A phenylalanine on a helix lay at the heart of this site on Protein C10 from Aspidochirotida, with methionines and histidines nearby and charged residues toward the edges. The binder was a nanobody, numbered here sequentially along its chain rather than by an antibody scheme. All structures and outcomes were computed, so every verdict on binding is a prediction drawn from a modelled interface.

Target sequence: MSLHMEPKLSLEDTKAALTDILDALLAPANKEKLDDARKVAGNDMMKMMHHVFPLVTKIQQEVIQKHGFGSEGEDAIKFVQTVRQYEIQDAEVAQLALRLKSNFLPPHPTMAPPQTP

Starting nanobody: QVQLQESGGGLVQAGGSLRLSCAASGRTLYNFAWGWFRQAPGKEREFVAAIVDLFDFTKYVDSVKGRFTISRDNSKNTVYLEMNSLKPEDTAVYYCGALYLDPKKKKPYSSPHYWGQGTQVTVSS

Predicted structure:
Amino acid sequence: MSLHMEPKLSLEDTKAALTDILDALLAPANKEKLDDARKVAGNDMMKMMHHVFPLVTKIQQEVIQKHGFGSEGEDAIKFVQTVRQYEIQDAEVAQLALRLKSNFLPPHPTMAPPQTP
Amino acid sequence: QVQLQESGGGLVQAGGSLRLSCAASGRTLYNFAWGWFRQAPGKEREFVAAIVDLFDFTKYVDSVKGRFTISRDNSKNTVYLEMNSLKPEDTAVYYCGALYLDPKKKKPYSSPHYWGQGTQVTVSS
């Protein structure tokens, strides 16, 4: 059970933070890097985790620092927990969160051919 | 240093259930992507399921969707794979994998991989 009784952000501030993250992911320089990483990964989930996830994480962490979160992994988890609390109650937060999560899906989400590590 | 240990494998009849655990030790893990992978005899290792703490993201291979559930206990550094409605084609050694995501890095590059040693799951017809 979390030690936090209240969400770190209000509902409206949470929507603003999610929107800012989505805008940052679409900014030309970030989008170019993400598109390149997705091309390398293809439909292989291990490669997605290796090449795409760190970039999305970096962008999200940079944005949430502007929204009052620290730079550590624990702070990113607090942000995700805040989103999760509102996602159940608010359709717009749910839709924004879904858009953010889609950045972890390959273009054609199929099982990648088996490969050796 | 992170060490991963799978447990919960075994022999089960078709239609049965098993719950696999993957415990991480060495240090508290934040910014992790976790995955379950499996390798059947004579086959290459294949992706089964993934969970990412930072994004509340889960993903499954189509062949296990609706039957398997990946979850994480944030307090225990442990990832689970609950497997229901097991089929003989699910027979494999199941591996837990963990990828450390480091948002402080200034350029994209590979983060370290950590793998468990595997746990055998055998589904008899």

In the starting model, the nanobody's Ala33, Val52 and Leu101 gathered around that phenylalanine, the target's Phe53. CDR2 also reached the target's Phe104 and Leu105, and its Asp56 formed salt bridges with the target's Arg84 and Lys101. Framework and CDR3 residues covered the target's Met45, Met46 and Met49. Each candidate carried substitutions in the nanobody and was compared with the parent sequence, meaning the best design up to that point.

The first candidate combined Tyr30 to Arg, Phe57 to Tyr and Ser110 to Asp, and it came out behind in the prediction. In the parent, Tyr30 of CDR1 had rested on the target's Gly73, Glu74 and Ile77, Phe57 of CDR2 on its Phe104 and Leu105, and Ser110 of CDR3 had only grazed its His50. The new complex could not be placed reliably, so there were no contacts to compare and no single substitution to blame.

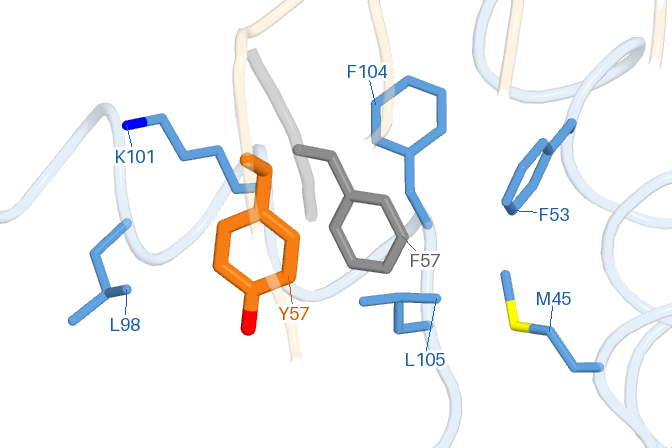
Phe57 to Tyr near the target's Phe53, Phe104 and Leu105, with the old side chain in gray, the new one in orange and target residues in blue. Here and below, any dashes link polar atoms that lie close in one sampled model; only those that persist from model to model count as bonds in the text.

Tyr30 to Ser, Leu99 to Ile and His113 to Phe together came out ahead in the prediction. Ser30 gave up the tyrosine's packing and had no steady partner, while Ile99 in CDR3 kept the leucine's contacts with the target's Met49 and His50. Also in CDR3, His113 had touched the target's Met46 and hydrogen-bonded to its His50, whereas Phe113 lay against Met46 and Met49. Flexible methionine side chains fit well around aromatic rings, which may have helped, although the gain belonged to the three substitutions as a group. All three entered the parent sequence.

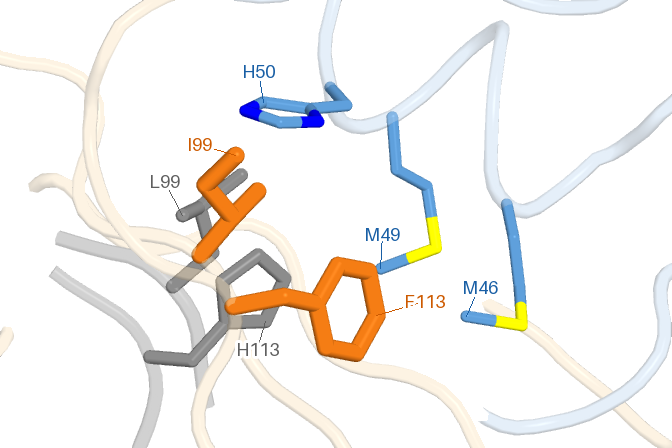
His113 to Phe and Leu99 to Ile beside the target's Met46, Met49 and His50.

With Val52 to Thr, Pro108 to Ala and Phe113 to Gly, the prediction put the candidate behind. Thr52 in CDR2 stayed on the target's Phe53 and added Phe104, bringing a hydroxyl among aromatic rings. Ala108 in CDR3 kept the target's Pro54 but exchanged its Leu55 for Lys58. Gly113 lost both methionines and scarcely reached the target's His50. Removing the ring was a plausible cost, but this candidate could not separate it from the other changes.

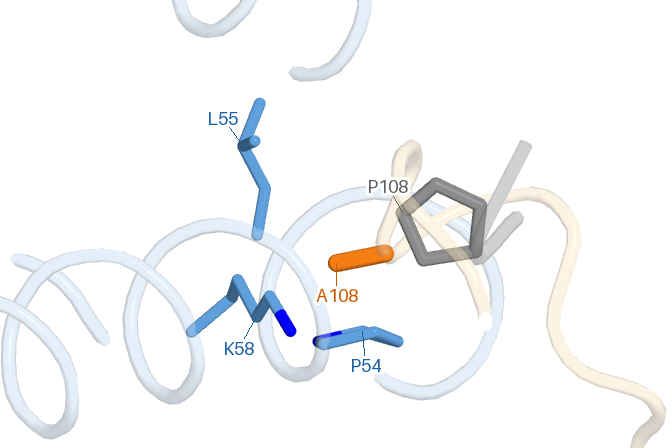
Pro108 to Ala with the target's Pro54, Leu55 and Lys58.

Lys59 to Trp, in CDR2, finished about level with the parent in the prediction. The lysine had touched the target's Leu105, and the tryptophan spread over Met45, Phe104 and Pro113 of the target as well. The wider contact brought no predicted benefit, and Lys59 was kept.

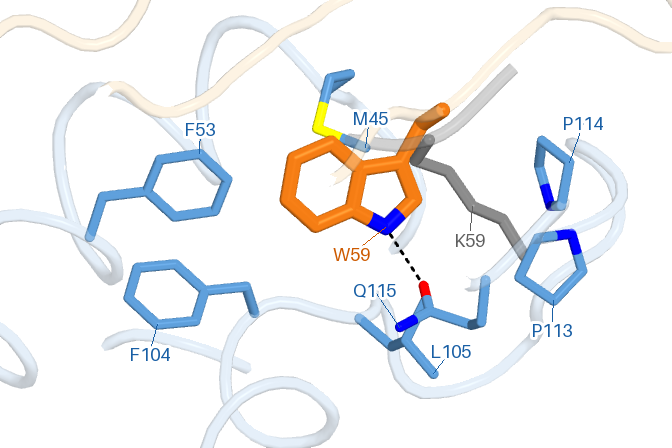
Lys59 to Trp among the target's Met45, Phe104, Leu105 and Pro113.

Leu54 to Val, also in CDR2, came out far ahead in the prediction. The leucine had leaned on the target's Ala76. The valine kept that contact, added the target's Gly73 and made a backbone hydrogen bond to its Gln60. The nanobody's Ser30 now met the target's Gly73 and Glu74, hydrogen-bonding to the latter, although Ala33 left the target's Phe53 and Pro108 left its Pro54. A shorter side chain probably let the loop settle closer to a surface lined by small residues. Val54 was carried forward.

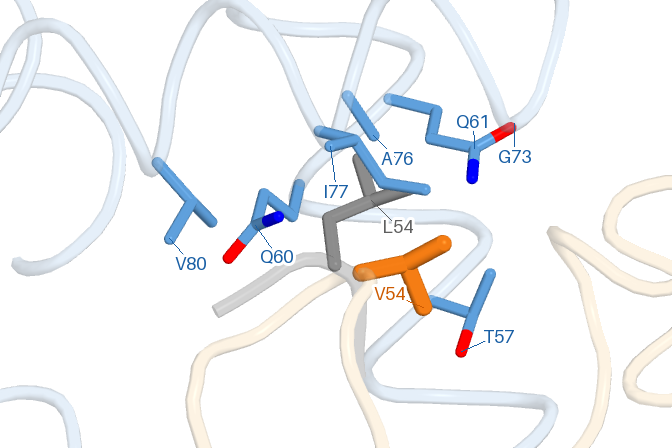
Leu54 to Val near the target's Gln60, Gly73 and Ala76.

Val54 to Ile fell behind the new parent sequence in the prediction. The isoleucine touched the target's Thr57, Ala76 and Ile77, but the Gly73 contact and the backbone bond to Gln60 were gone, as was the hold of the nanobody's Ser30 on Gly73 and Glu74. Ala33 regained the target's Phe53 and the nanobody's Lys104 formed a salt bridge with the target's Glu72, without making up the difference. Isoleucine branches as valine does but is as large as leucine, which suggested that size was the limit here.

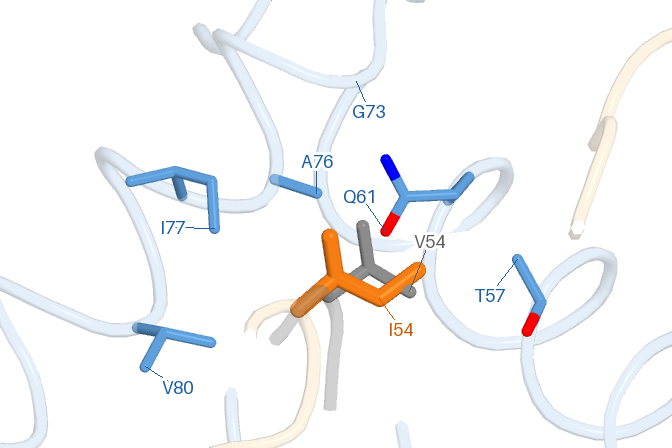
Val54 to Ile with the target's Thr57, Gly73, Ala76 and Ile77.

Next door, Phe55 to Leu moved ahead in the prediction. Both side chains sat against the target's Phe53, Val56, Thr57 and Phe104, so the contacts did not explain the gain. The smaller leucine may simply have fitted this hydrophobic patch more comfortably. Leu55 joined the parent sequence.

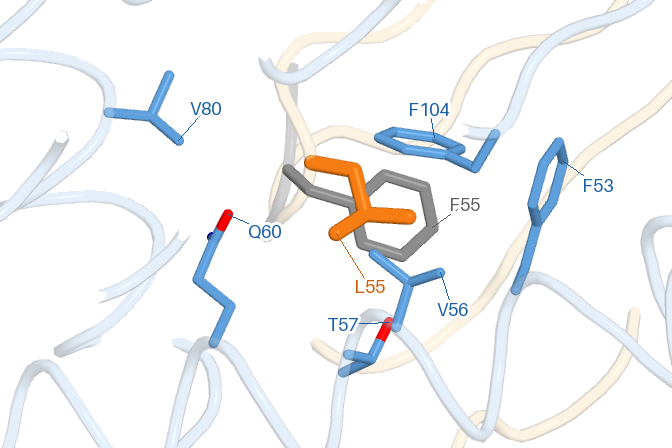
Phe55 to Leu among the target's Phe53, Val56, Thr57 and Phe104.

The prediction placed Ser110 to Val behind the parent. The serine had no lasting contact with the target, while the valine pressed on its His50 and Pro54. The pose shifted, and the nanobody's Val54 gained the target's Ile77 while its Leu101 lost the target's Phe53. A new contact at the margin seemed to have been bought at the expense of a central one.

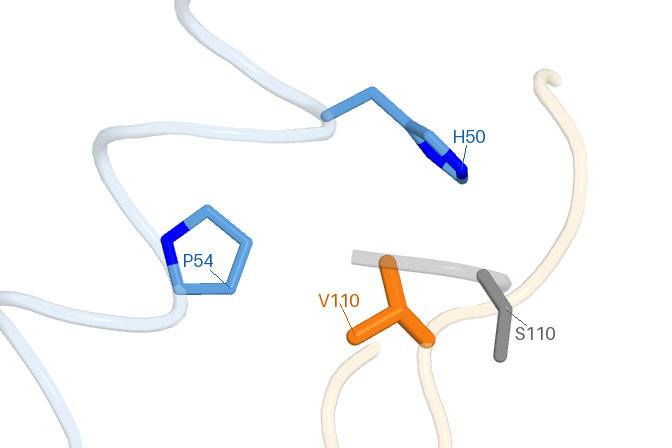
Ser110 to Val by the target's His50 and Pro54, with the old binder laid onto the new pose.

Tyr109 to Asp, in CDR3, came out neither ahead nor behind in the prediction. The tyrosine had only brushed the target's His50, His51 and Pro54. The aspartate made a backbone hydrogen bond to His50 and a hydrogen bond to His51. Elsewhere, the nanobody's Asn31 bonded to the backbone of the target's Gly73, and Pro108 reached the target's Lys58. Hydrogen bonds near an interface's edge compete with water and often add little, which may be why these did not register. Tyr109 stayed.

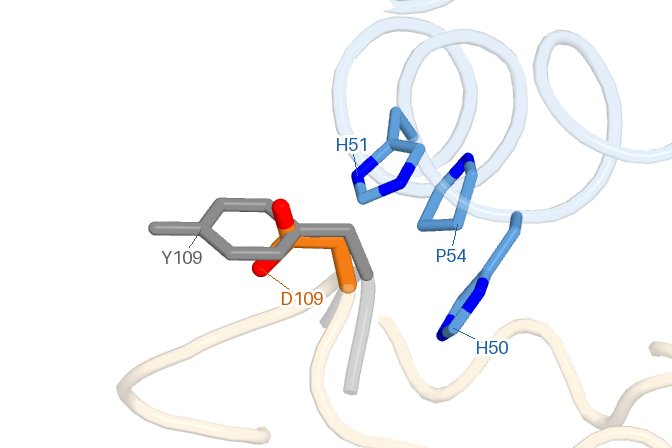
Tyr109 to Asp beside the target's His50, His51 and Pro54.

For Val54 to Thr, the prediction was roughly a tie. Threonine preserved the backbone bond to the target's Gln60 and the contacts with its Gly73 and Ala76, and added its Ile77. Since threonine has nearly the shape of valine, and both larger residues had done worse, compactness appeared to matter more here than hydrophobicity. The parent kept Val54.

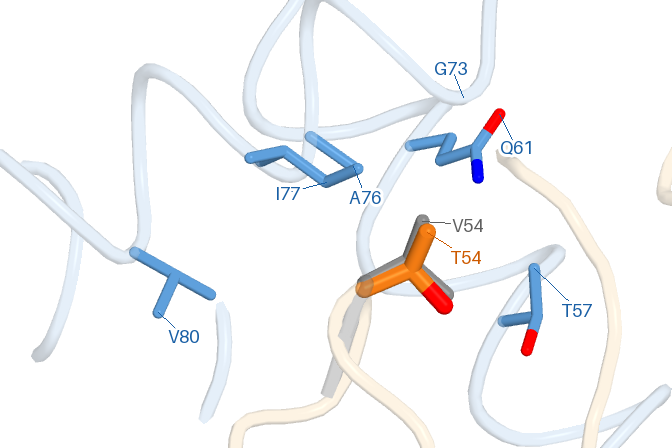
Val54 to Thr near the target's Gly73, Ala76 and Ile77.

Phe113 to Ser came out behind in the prediction. Where the ring had covered the target's Met46 and Met49, the serine made only a glancing contact with its His50, much as glycine had. Because this substitution was made alone, it gave more direct support to the idea that the methionines needed a large side chain against them.

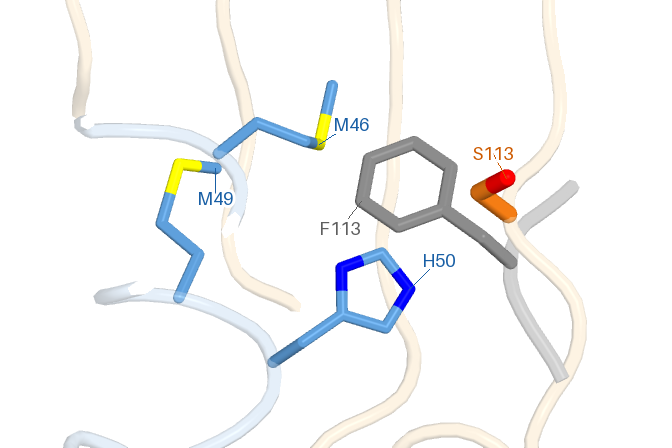
Phe113 to Ser with the target's Met46, Met49 and His50.

A candidate carrying Ala33 to Ile, Leu55 to Thr and Pro103 to Glu trailed the parent in the prediction. Ile33 in CDR1 extended the alanine's contact with the target's Met49 to Phe53 and Pro54. Thr55 retained only the target's Phe104, losing Phe53, Val56 and Thr57. Glu103 in CDR3 kept the backbone bond to the target's Lys58, but lost the proline's packing on Lys58 and Gln61 and sat near the like charge of the target's Glu72. Among other rearrangements, the nanobody's Leu101 came off the target's Phe53. Lost hydrophobic packing and charge repulsion could each have contributed.

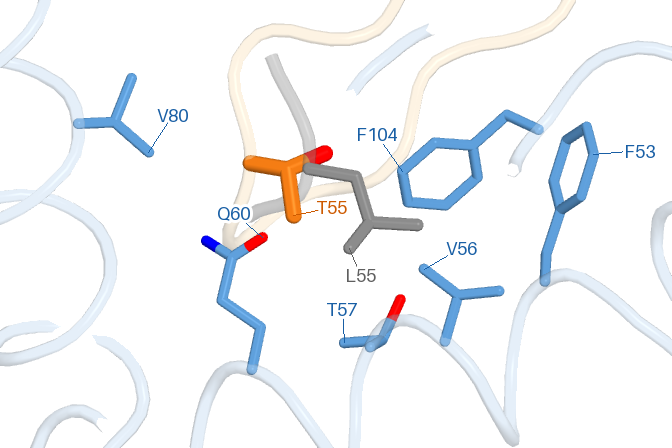
Leu55 to Thr among the target's Phe53, Val56, Thr57 and Phe104.

Asp53 to Ala, in CDR2, left the prediction essentially unchanged. Both residues touched the target's Ile77, so the carboxylate seemed to contribute little to that contact. Asp53 remained in the parent sequence.

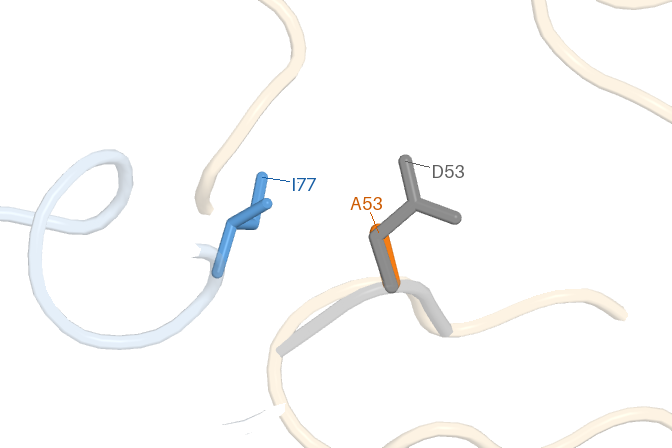
Asp53 to Ala next to the target's Ile77.

Phe57 to Arg landed far behind in the prediction. The phenylalanine had been nestled against the target's Met45, Phe53 and Leu105. The arginine kept Leu105 but otherwise lay along the target's Lys101, itself positively charged. The nanobody's Leu55 also lost the target's Phe53, and its Val54 traded the target's Gly73 for Thr57. A charged side chain was apparently a poor match for this nonpolar surface, and the disturbance spread along CDR2.

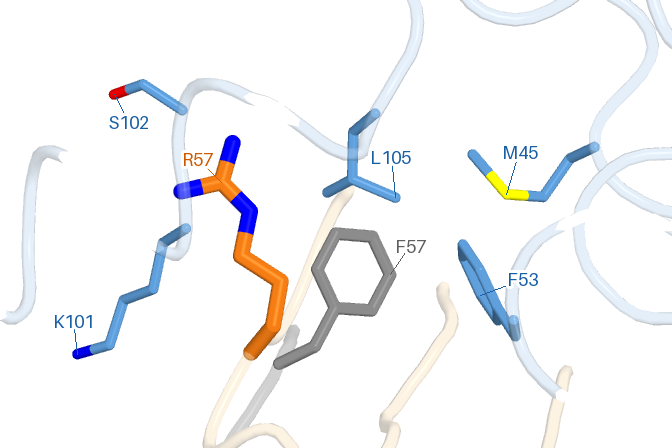
Phe57 to Arg near the target's Met45, Phe53, Lys101 and Leu105.

Leu101 to Ala, in CDR3, came out far behind in the prediction. The leucine had spanned the target's Phe53, Pro54 and Thr57, while the alanine reached only Pro54. The pose shifted and CDR2 found some new contacts, but its Asp53, Val54 and Leu55 lost the target's Ile77, Gly73 and Phe53, respectively. Leu101 therefore looked like an anchor that helped position the rest of the nanobody.

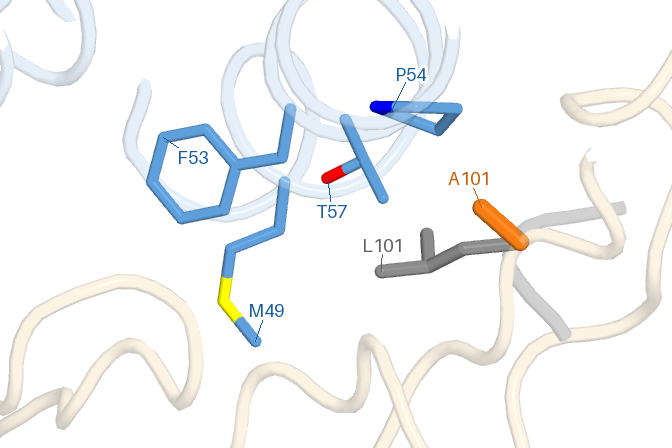
Leu101 to Ala with the target's Phe53, Pro54 and Thr57.

The best design overall carried Tyr30 to Ser, Leu54 to Val, Phe55 to Leu, Leu99 to Ile and His113 to Phe. It came out far ahead of the starting nanobody in the prediction, and its interface was modelled with confidence.

Final nanobody: QVQLQESGGGLVQAGGSLRLSCAASGRTLSNFAWGWFRQAPGKEREFVAAIVDVLDFTKYVDSVKGRFTISRDNSKNTVYLEMNSLKPEDTAVYYCGAIYLDPKKKKPYSSPFYWGQGTQVTVSS

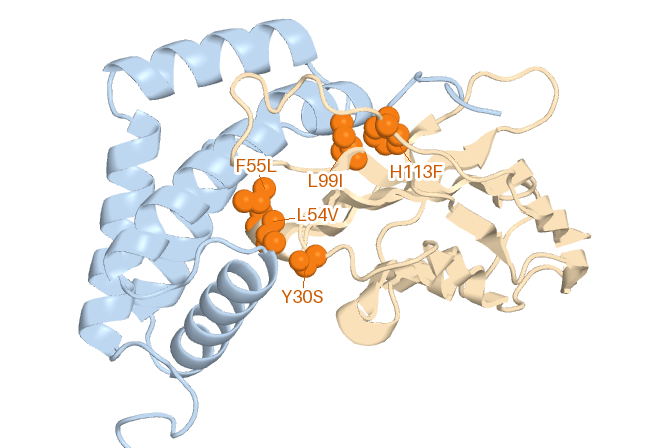
The whole final complex, with the target in pale blue, the nanobody in pale orange and the side chains that differ from the start as orange spheres.

Against this target, the predictions favored hydrophobic cover of its Phe53, supplied by the nanobody's Leu101, Phe57 and Leu55, with Val52 alongside. They favored a large nonpolar residue such as Phe113 over the target's Met46 and Met49. At nanobody position 54 they preferred a compact valine or threonine, which fitted by the target's Gly73 and Ala76 and allowed the backbone bond to its Gln60. The nanobody's Asp56 still paired with the target's Arg84 and Lys101 in the final model, but it was never substituted, so its value went untested.

The predictions argued against shrinking nanobody positions 101 or 113, putting arginine at 57, enlarging 54 to leucine or isoleucine, or placing valine at 110. Extra contacts from positions 59 and 109 brought no predicted gain, and position 53 tolerated the loss of its charge. Overall, they favored a close fit on the target's hydrophobic center over added contacts around its rim.